Designing a Minibinder for HypA

An arginine projects from one helix of the binding site on our target, the hydrogenase maturation factor HypA from Rhodovastum atsumiense. The site also offers a hydrophobic patch of leucine and phenylalanine, an acidic loop and the start of the chain. Our 70-residue binder meets it with its first and third helices. Every structure here is a model, and every binding outcome is predicted from such models rather than measured.

Target sequence: MHETAIVRGLMRILEQKAAESGIRRIVSVRLKVGRLRGLESRQLRGCFALFAEDTLAEGAQLIIEEVPVQAHCPACDRSWVAAAYRLQCPGCGGTEAEIQTGRELYIESFEGERACPKDRTPAGASPFGRRHRITTL

Starting binder sequence: NKYFSYLFNSFEYFSELYAGDPRLALRSFQRVYEEIMREYGDEISEEDKEDMRELYEAAVRRLRRRIRRQ

This is the structural model for those sequences.
């Protein structure tokens, strides 16, 4: 999947989830990216910034958290953090390892500000403009 | 795609180099895109060309916004 297609898909999800939560402005997005995706964080952040312009996510920080490759040997019932493309079981030397993590690409959460209702807030402190964290699954 | 990365890097490079002259940044960036497509377009898959075109349009939009703000 190419960086532009990825960022456009993220933007659609963010717009949907923000609308469902009453968020009108996104301030930050926490993205889980598996190491096997081979995505460069700098390019992904730059593309995100470009495509977020004139959207509710304009100026939002993209926080990228890399998920390491975790492998499992079914013969040994052993799990380990695999170096890139080496999936040889450290216990038995077998090559039938199963990849358990490292292919992720999803929004973990985002923070945003809710729309301001028309009614006035009677107290000095206002909840409008406060940041709300929305966890996505 | 080495051409996508080169295009993206040129956008950042000219945006920084010509921060005080976004018209020059825009022209310089557009020249890189045109040269890539003219010289190497036959080596680039249609899928990768579309990806690069989307990057190009977004970057041009950003630079034109900066021009309007001067």
């Amino acid at each position: 999947m190419h960086e532009t297609a990825i960022v456009r898909g993220l933007m659609r999800i963010l717009e949907q989830k923000a609308a469902e939560s009453g968020i009108r402005r996104i301030v930050s997005v926490r993205l889980k990216v598996g190491r096997l995706r081979g995505l460069e964080s700098r390019q992904l952040r730059g593309c995100f910034a470009l495509f977020a312009e004139d959207t509710l996510a304009e100026g939002a920080q993209l926080i990228i958290e890399e998920v390491p490759v975790q492998a499992h040997c079914p013969a040994c019932d052993r799990s380990w953090v695999a170096a890139a493309y080496r999936l040889q079981c450290p216990g038995c030397g077998g090559t039938e390892a199963e990849i358990q993590t490292g292919r992720e690409l999803y929004i973990e959460s985002f923070e945003g500000e809710r729309a301001c209702p028309k009614d006035r807030t009677p107290a000095g402190a206002s909840p409008f403009g406060r940041r709300h964290r929305i966890t996505t699954l | 795609n080495k051409y996508f990365s080169y295009l993206f890097n040129s956008f950042e490079y000219f945006s920084e180099l010509y921060a005080g002259d976004p018209r020059l940044a825009l022209r310089s960036f557009q020249r890189v895109y045109e040269e890539i497509m003219r010289e190497y377009g036959d080596e680039i898959s249609e899928e990768d060309k579309e990806d690069m075109r989307e990057l190009y349009e977004a970057a041009v939009r950003r630079l034109r916004r900066r021009i309007r703000r001067q």

Each variant is built on the best design so far, the current lead, and compared with it. Mutated residues always belong to the binder, and the residues they contact belong to the target.

1. We begin with lysine in place of Glu12, a first-helix residue that forms a salt bridge with the target's Arg42. This variant is predicted to be a far worse binder than the starting design, and it yields no reliable model of the complex. Reversing the charge probably turns an attraction into a repulsion. The starting design remains the current lead.

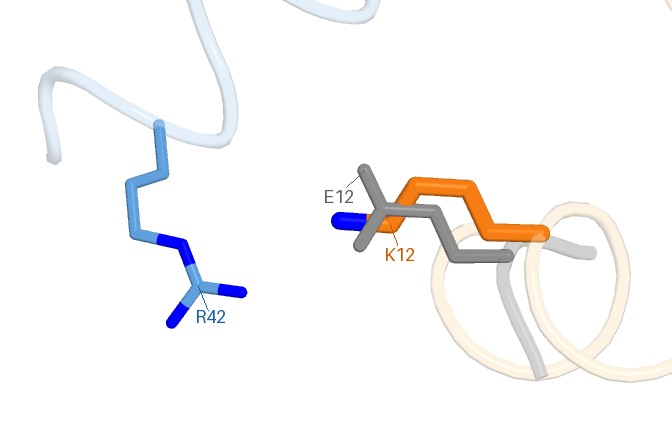
Lysine in place of Glu12 with target Arg42; close-ups show the old side chain in gray, the new one in orange and target residues in blue. Each close-up shows one of several predicted models, with close polar atoms joined by dashes; some don't hold up in repeat predictions, and the text doesn't count them.

2. This variant has tyrosine in place of Phe4, which rests against Glu3, Thr4 and Cys47, and glutamine in place of Ala58, which touches Phe51. Incorporating the pair is expected to reduce affinity, so neither is kept. Tyr4 hydrogen-bonds to Thr4 but leaves Cys47, while Gln58 reaches both Leu50 and Phe51. The binder's Asp51 loses its own hydrogen bond to Thr4. Added polarity beside hydrophobic surface may be the cost, but either mutation could be responsible.

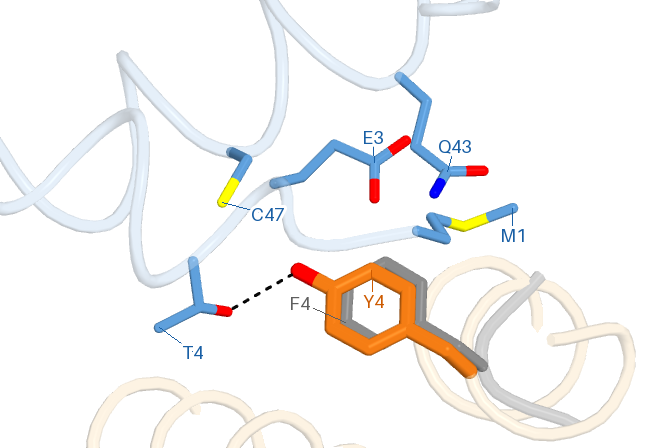
Tyrosine in place of Phe4, with target Met1, Glu3, Thr4, Gln43 and Cys47.

3. Next come asparagine in place of Ala58, the neighbor of target Phe51, and methionine in place of Arg62. That third-helix arginine lies against Leu50 and Glu53, forms a salt bridge with Glu53 and hydrogen-bonds to the Ala49 backbone. Together the mutations greatly weaken predicted affinity and are dropped. The binder cannot be placed with confidence. Methionine cannot reproduce arginine's polar bonds, and asparagine may suit a phenyl ring poorly, but we cannot separate these effects.

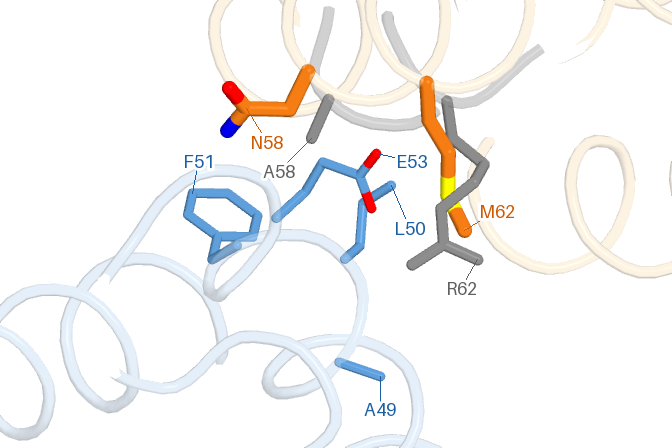
Methionine in place of Arg62 and asparagine in place of Ala58, with target Ala49, Leu50, Phe51 and Glu53.

4. Consider phenylalanine in place of Leu55, a third-helix residue that only grazes Thr4, Leu50 and Phe51. Predicted affinity is improved, and this variant becomes the current lead. Phe55 settles against Cys47 and Leu50. Elsewhere, the binder's Phe8 gains contact with Arg42, while its Phe4 lets go of Glu3 and Cys47. The larger ring probably covers hydrophobic surface that leucine could hardly reach.

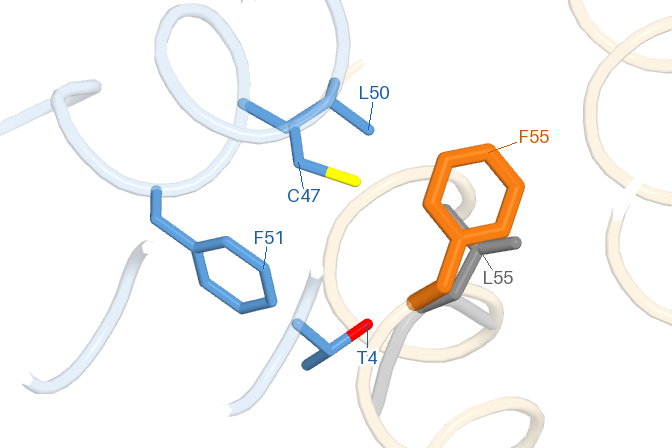
Phenylalanine in place of Leu55, with target Thr4, Cys47, Leu50 and Phe51.

5. Now we put asparagine in place of Asp51, which touches His2 and Thr4, and histidine in place of Glu54, which touches Thr4 and forms a salt bridge with Arg8. Compared with the current lead, the variant is predicted to bind better, and both mutations are carried forward. Asn51 hydrogen-bonds to the Met1 backbone and sits against Met1 and Thr4. His54 hydrogen-bonds to Arg8 and lies against both Arg8 and Phe51. The amide may ease repulsion from the target's Glu3, which was close to Asp51 in the starting model, and the ring may repay the lost salt bridge with packing. Neither mutation is tested alone, so the credit belongs to the pair.

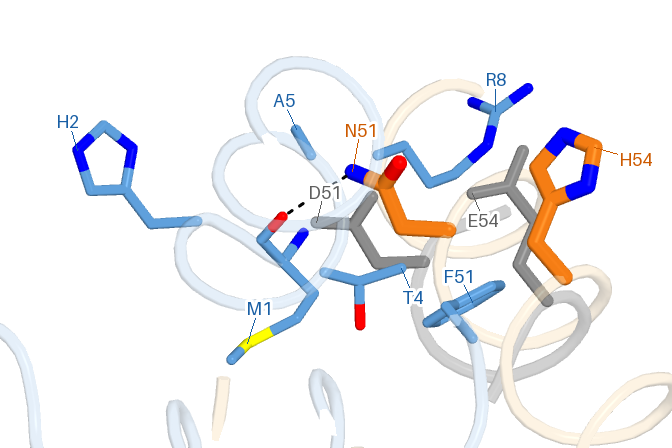
Asparagine in place of Asp51 and histidine in place of Glu54, with target Met1, His2, Thr4, Ala5, Arg8 and Phe51.

6. Here we have tyrosine in place of Glu12, the partner of Arg42, and tyrosine in place of Arg62, which engages Ala49, Leu50 and Glu53. As a result, much predicted affinity is lost, and the current lead stands. Tyr12 lies on Gly46 and hydrogen-bonds to its backbone, while Tyr62 merely rests on Leu50 and Glu53. The binder's Phe8 picks up Cys47, and its Arg66 pairs with Glu53. These additions apparently fail to offset the original salt bridges, though the share of each mutation is unknown.

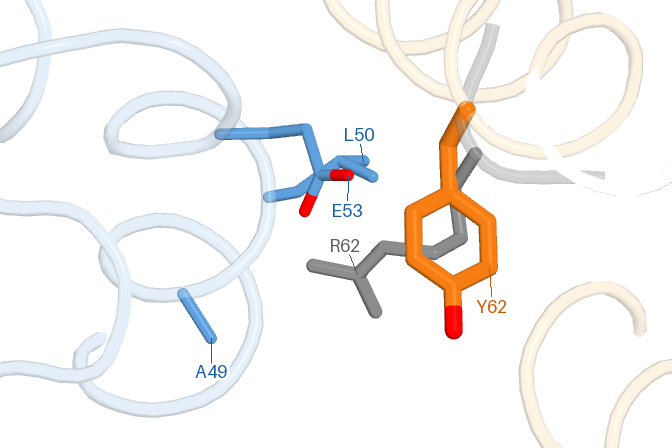
Tyrosine in place of Arg62, with target Ala49, Leu50 and Glu53.

7. With lysine in place of Arg62, we keep the positive charge that faces Glu53 but remove the guanidinium group from a residue that also contacts Ala49 and Leu50. The variant is modeled as a worse binder than the current lead and is set aside. Lys62 preserves the packing and the salt bridge, but not the hydrogen bond to the Ala49 backbone. The binder's Arg65 also loses its packing on Glu53 and its salt bridge with Glu58. Side-chain shape, and its effect on neighbors, seems to matter beyond charge.

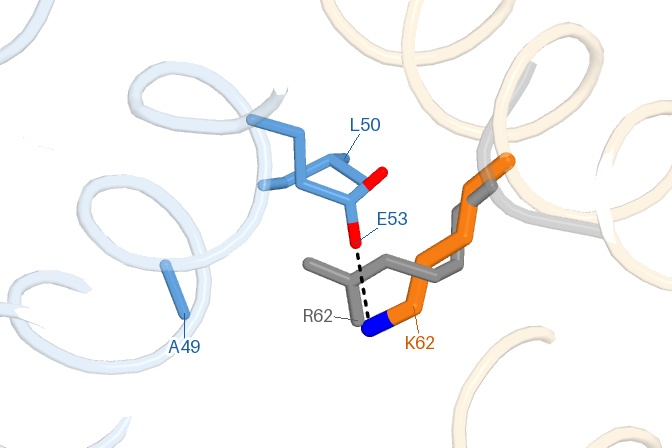
Lysine in place of Arg62, with target Ala49, Leu50 and Glu53.

8. This variant combines glutamine in place of Arg62, beside Ala49, Leu50 and Glu53, with lysine in place of Arg65, which forms salt bridges with Glu53, Asp54 and Glu58 in the acidic loop. Incorporating both is predicted to lower affinity, and we retain the arginines. Gln62 still touches Leu50 and Glu53 and hydrogen-bonds to the latter. Lys65 pairs only with Asp54, and the binder's His54 slips off Phe51. Arginine's broad charged tip plausibly spans this loop better than lysine's, although the glutamine may also contribute to the loss.

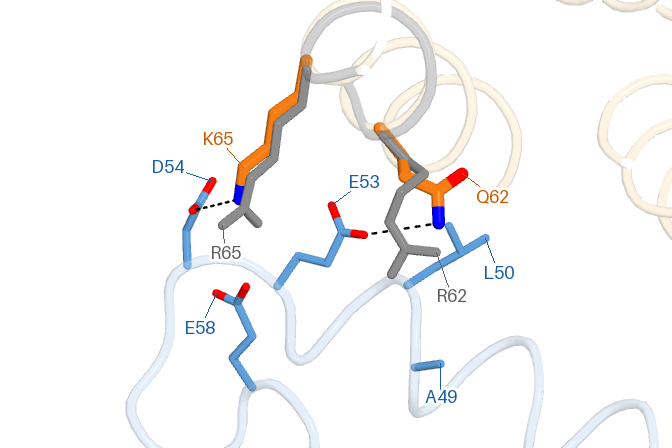
Glutamine in place of Arg62 and lysine in place of Arg65, with target Ala49, Leu50, Glu53, Asp54 and Glu58.

9. Take leucine in place of Phe4, which now lies against Met1 and Gln43, together with valine in place of Ala59, which just brushes Leu50. The pair sharply weakens predicted affinity and is discarded. No dependable pose emerges. Leucine offers less surface than the ring, while valine is bulkier than alanine and less suited to a helix; either change could be at fault.

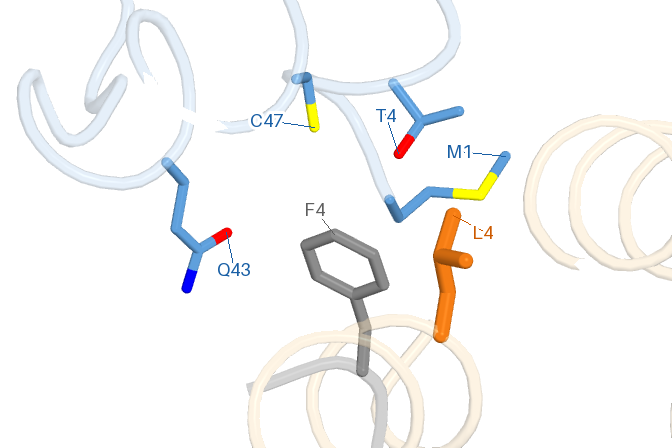
Leucine in place of Phe4, with target Met1, Thr4, Gln43 and Cys47.

10. Next is methionine in place of Phe8, a first-helix ring that covers Arg42, Gln43 and Gly46. Predicted affinity is severely compromised, so Phe8 stays. The model gives no trustworthy arrangement of the two proteins. Glycine has no side chain and leaves a flat area on a helix, which a rigid ring probably covers better than a flexible chain does.

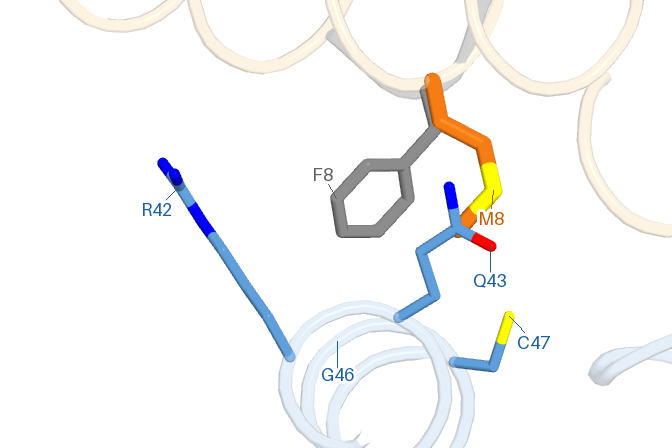
Methionine in place of Phe8, with target Arg42, Gln43, Gly46 and Cys47.

11. At the same spot over Arg42, Gln43 and Gly46, we try isoleucine in place of Phe8. Against the current lead, its predicted binding is far worse, and it is not adopted. Again the pose is uncertain. Both methionine and isoleucine are hydrophobic, so the position appears to need the size and flatness of the ring as well.

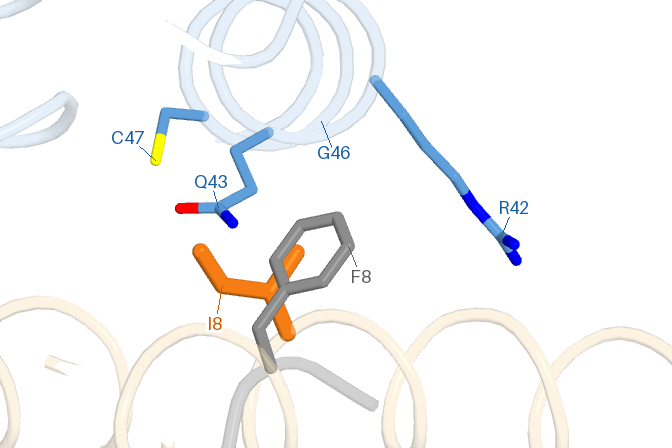
Isoleucine in place of Phe8, with target Arg42, Gln43, Gly46 and Cys47.

12. We turn to leucine in place of Asp48, a third-helix residue that hydrogen-bonds to the Met1 backbone in the current lead. With this mutation, predicted affinity falls, and the aspartate is kept. Leu48 makes only glancing contact with His2. It likely gives up a polar bond without finding enough hydrophobic surface in exchange.

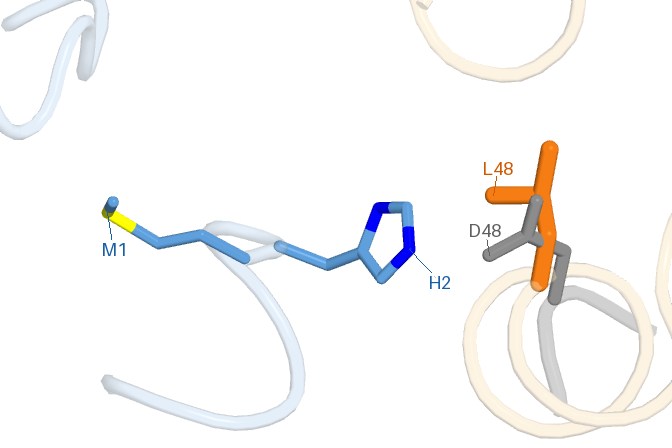
Leucine in place of Asp48, with target Met1 and His2.

13. Glutamine in place of Asn9 lengthens a first-helix side chain that hydrogen-bonds to Arg42. The variant is expected to be a worse binder than the current lead, which is therefore unchanged. Gln9 holds no lasting contact with the target. The amide group is the same, so the extra methylene probably leaves it misplaced or too mobile.

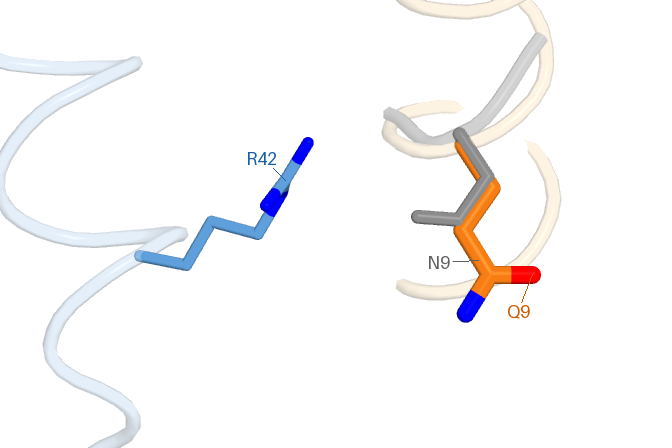
Glutamine in place of Asn9, with target Arg42.

14. Now consider valine in place of Asn51, which touches Met1 and Thr4 and hydrogen-bonds to the Met1 backbone. Incorporating valine is predicted to reduce affinity greatly, so asparagine remains. There is no convincing model of the complex to inspect. Valine's side chain cannot hydrogen-bond, and its branching may fit badly against the start of the target chain.

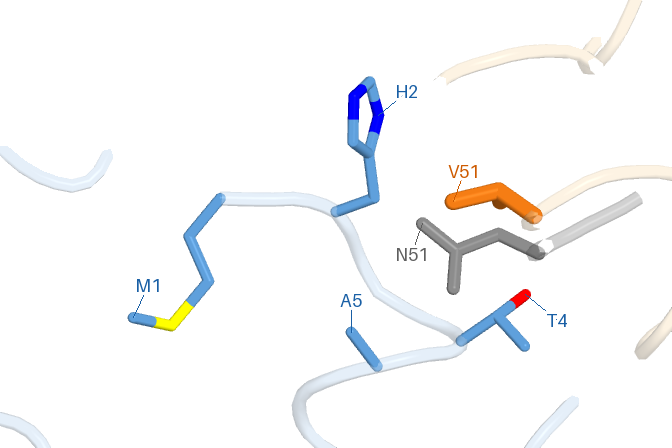
Valine in place of Asn51, with target Met1, His2, Thr4 and Ala5.

15. This variant has aspartate in place of Phe55, the ring that rests on Cys47 and Leu50. The mutation drastically weakens predicted affinity and is rejected. The binder finds no well-defined position. A short, charged side chain would leave the hydrophobic patch uncovered and be costly to bury, which fits the earlier preference for phenylalanine over leucine.

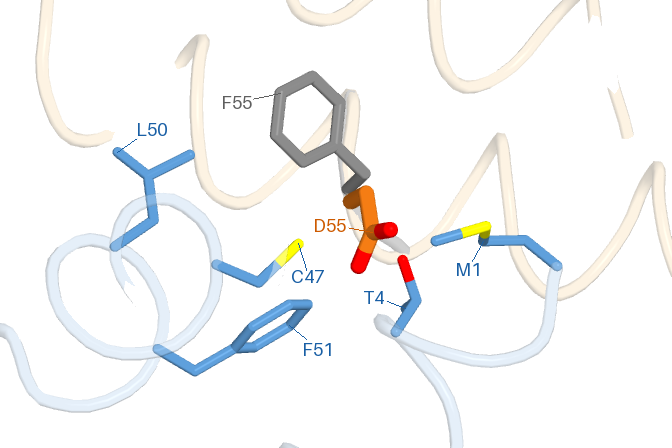
Aspartate in place of Phe55, laid onto the earlier design's pose, with target Met1, Thr4, Cys47, Leu50 and Phe51.

16. We next put lysine in place of Phe4, which contacts Met1 and Gln43. Predicted affinity is badly compromised, and the current lead is retained. Lys4 touches only Met1. The binder's Ser5 also loses its hydrogen bond to Gln43, and its Phe8 loses contact with Arg42. The phenyl ring may help seat this whole stretch of the first helix, consistent with the losses in the variants carrying tyrosine or leucine here.

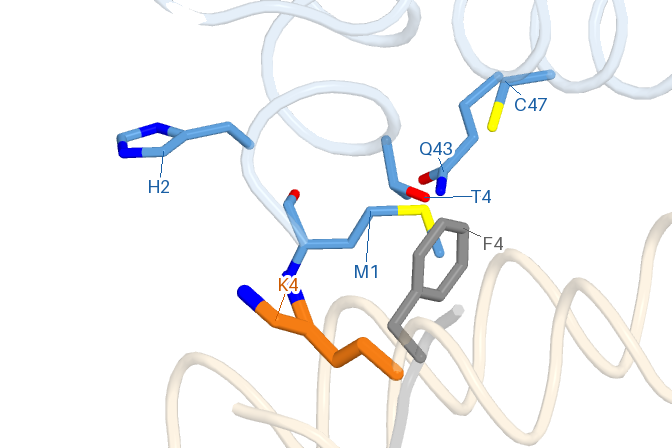
Lysine in place of Phe4, with target Met1, His2, Thr4, Gln43 and Cys47.

17. Consider histidine in place of Arg62, which packs against Leu50 and Glu53, forms a salt bridge with Glu53 and hydrogen-bonds to the Ala49 backbone. Compared with the current lead, its predicted binding is better, and it takes over as the current lead. His62 keeps the packing and hydrogen-bonds to Glu53, so the salt bridge and backbone bond are evidently dispensable. A compact, polar ring may fit here with less loss of flexibility. Contacts alone do not explain the gain, since glutamine made the same ones, albeit in a variant that also changed Arg65.

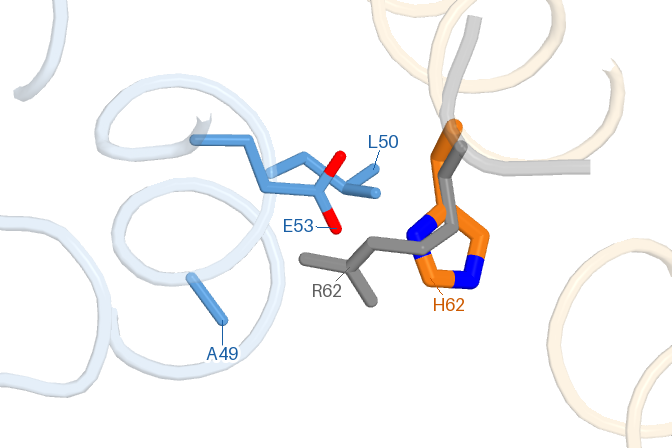
Histidine in place of Arg62, with target Ala49, Leu50 and Glu53.

This last variant is the best overall. It carries asparagine in place of Asp51, histidine in place of Glu54, phenylalanine in place of Leu55 and histidine in place of Arg62. It is predicted to bind far better than the starting design, and its interface is modeled with confidence.

Final binder sequence: NKYFSYLFNSFEYFSELYAGDPRLALRSFQRVYEEIMREYGDEISEEDKENMRHFYEAAVRHLRRRIRRQ

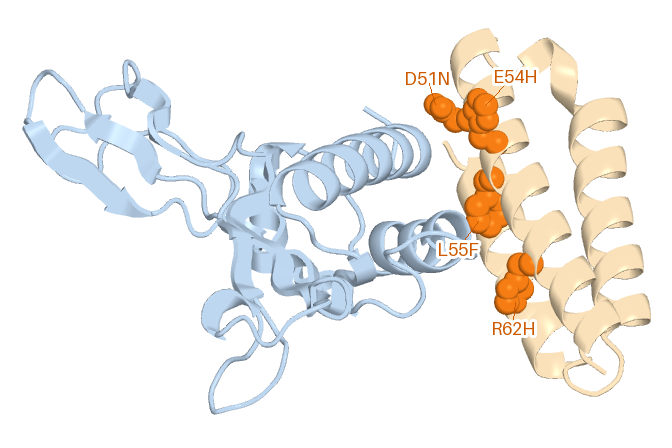
The final complex, with the target in pale blue, the binder in pale orange and side chains that differ from the start as orange spheres.

What does HypA want from a binder? On the binder's first helix, the predictions favor phenylalanine at position 4, beside target Gln43 and the start of the chain, and at position 8, over target Gly46. They also favor the short amide of Asn9 and the negative charge of Glu12, both directed at target Arg42.

On the third helix, they favor a large hydrophobic ring at position 55, against target Cys47 and Leu50. Near the start of the target chain, they favor polar residues: Asp48, and Asn51 together with His54, which reaches target Arg8 and Phe51. Facing the acidic loop, histidine is preferred at position 62, with Arg65 spanning the carboxylates. Alanine persists at positions 58 and 59, although its replacements are tested only alongside other mutations.

The predictions argue against a positive charge facing Arg42, charged side chains at binder positions 4 and 55, nonaromatic ones at position 8, and hydrophobic ones at positions 48 and 51. Even conservative mutations need care, since glutamine at position 9 and lysine at position 62 each keep the old side chain's general chemistry yet lower predicted affinity.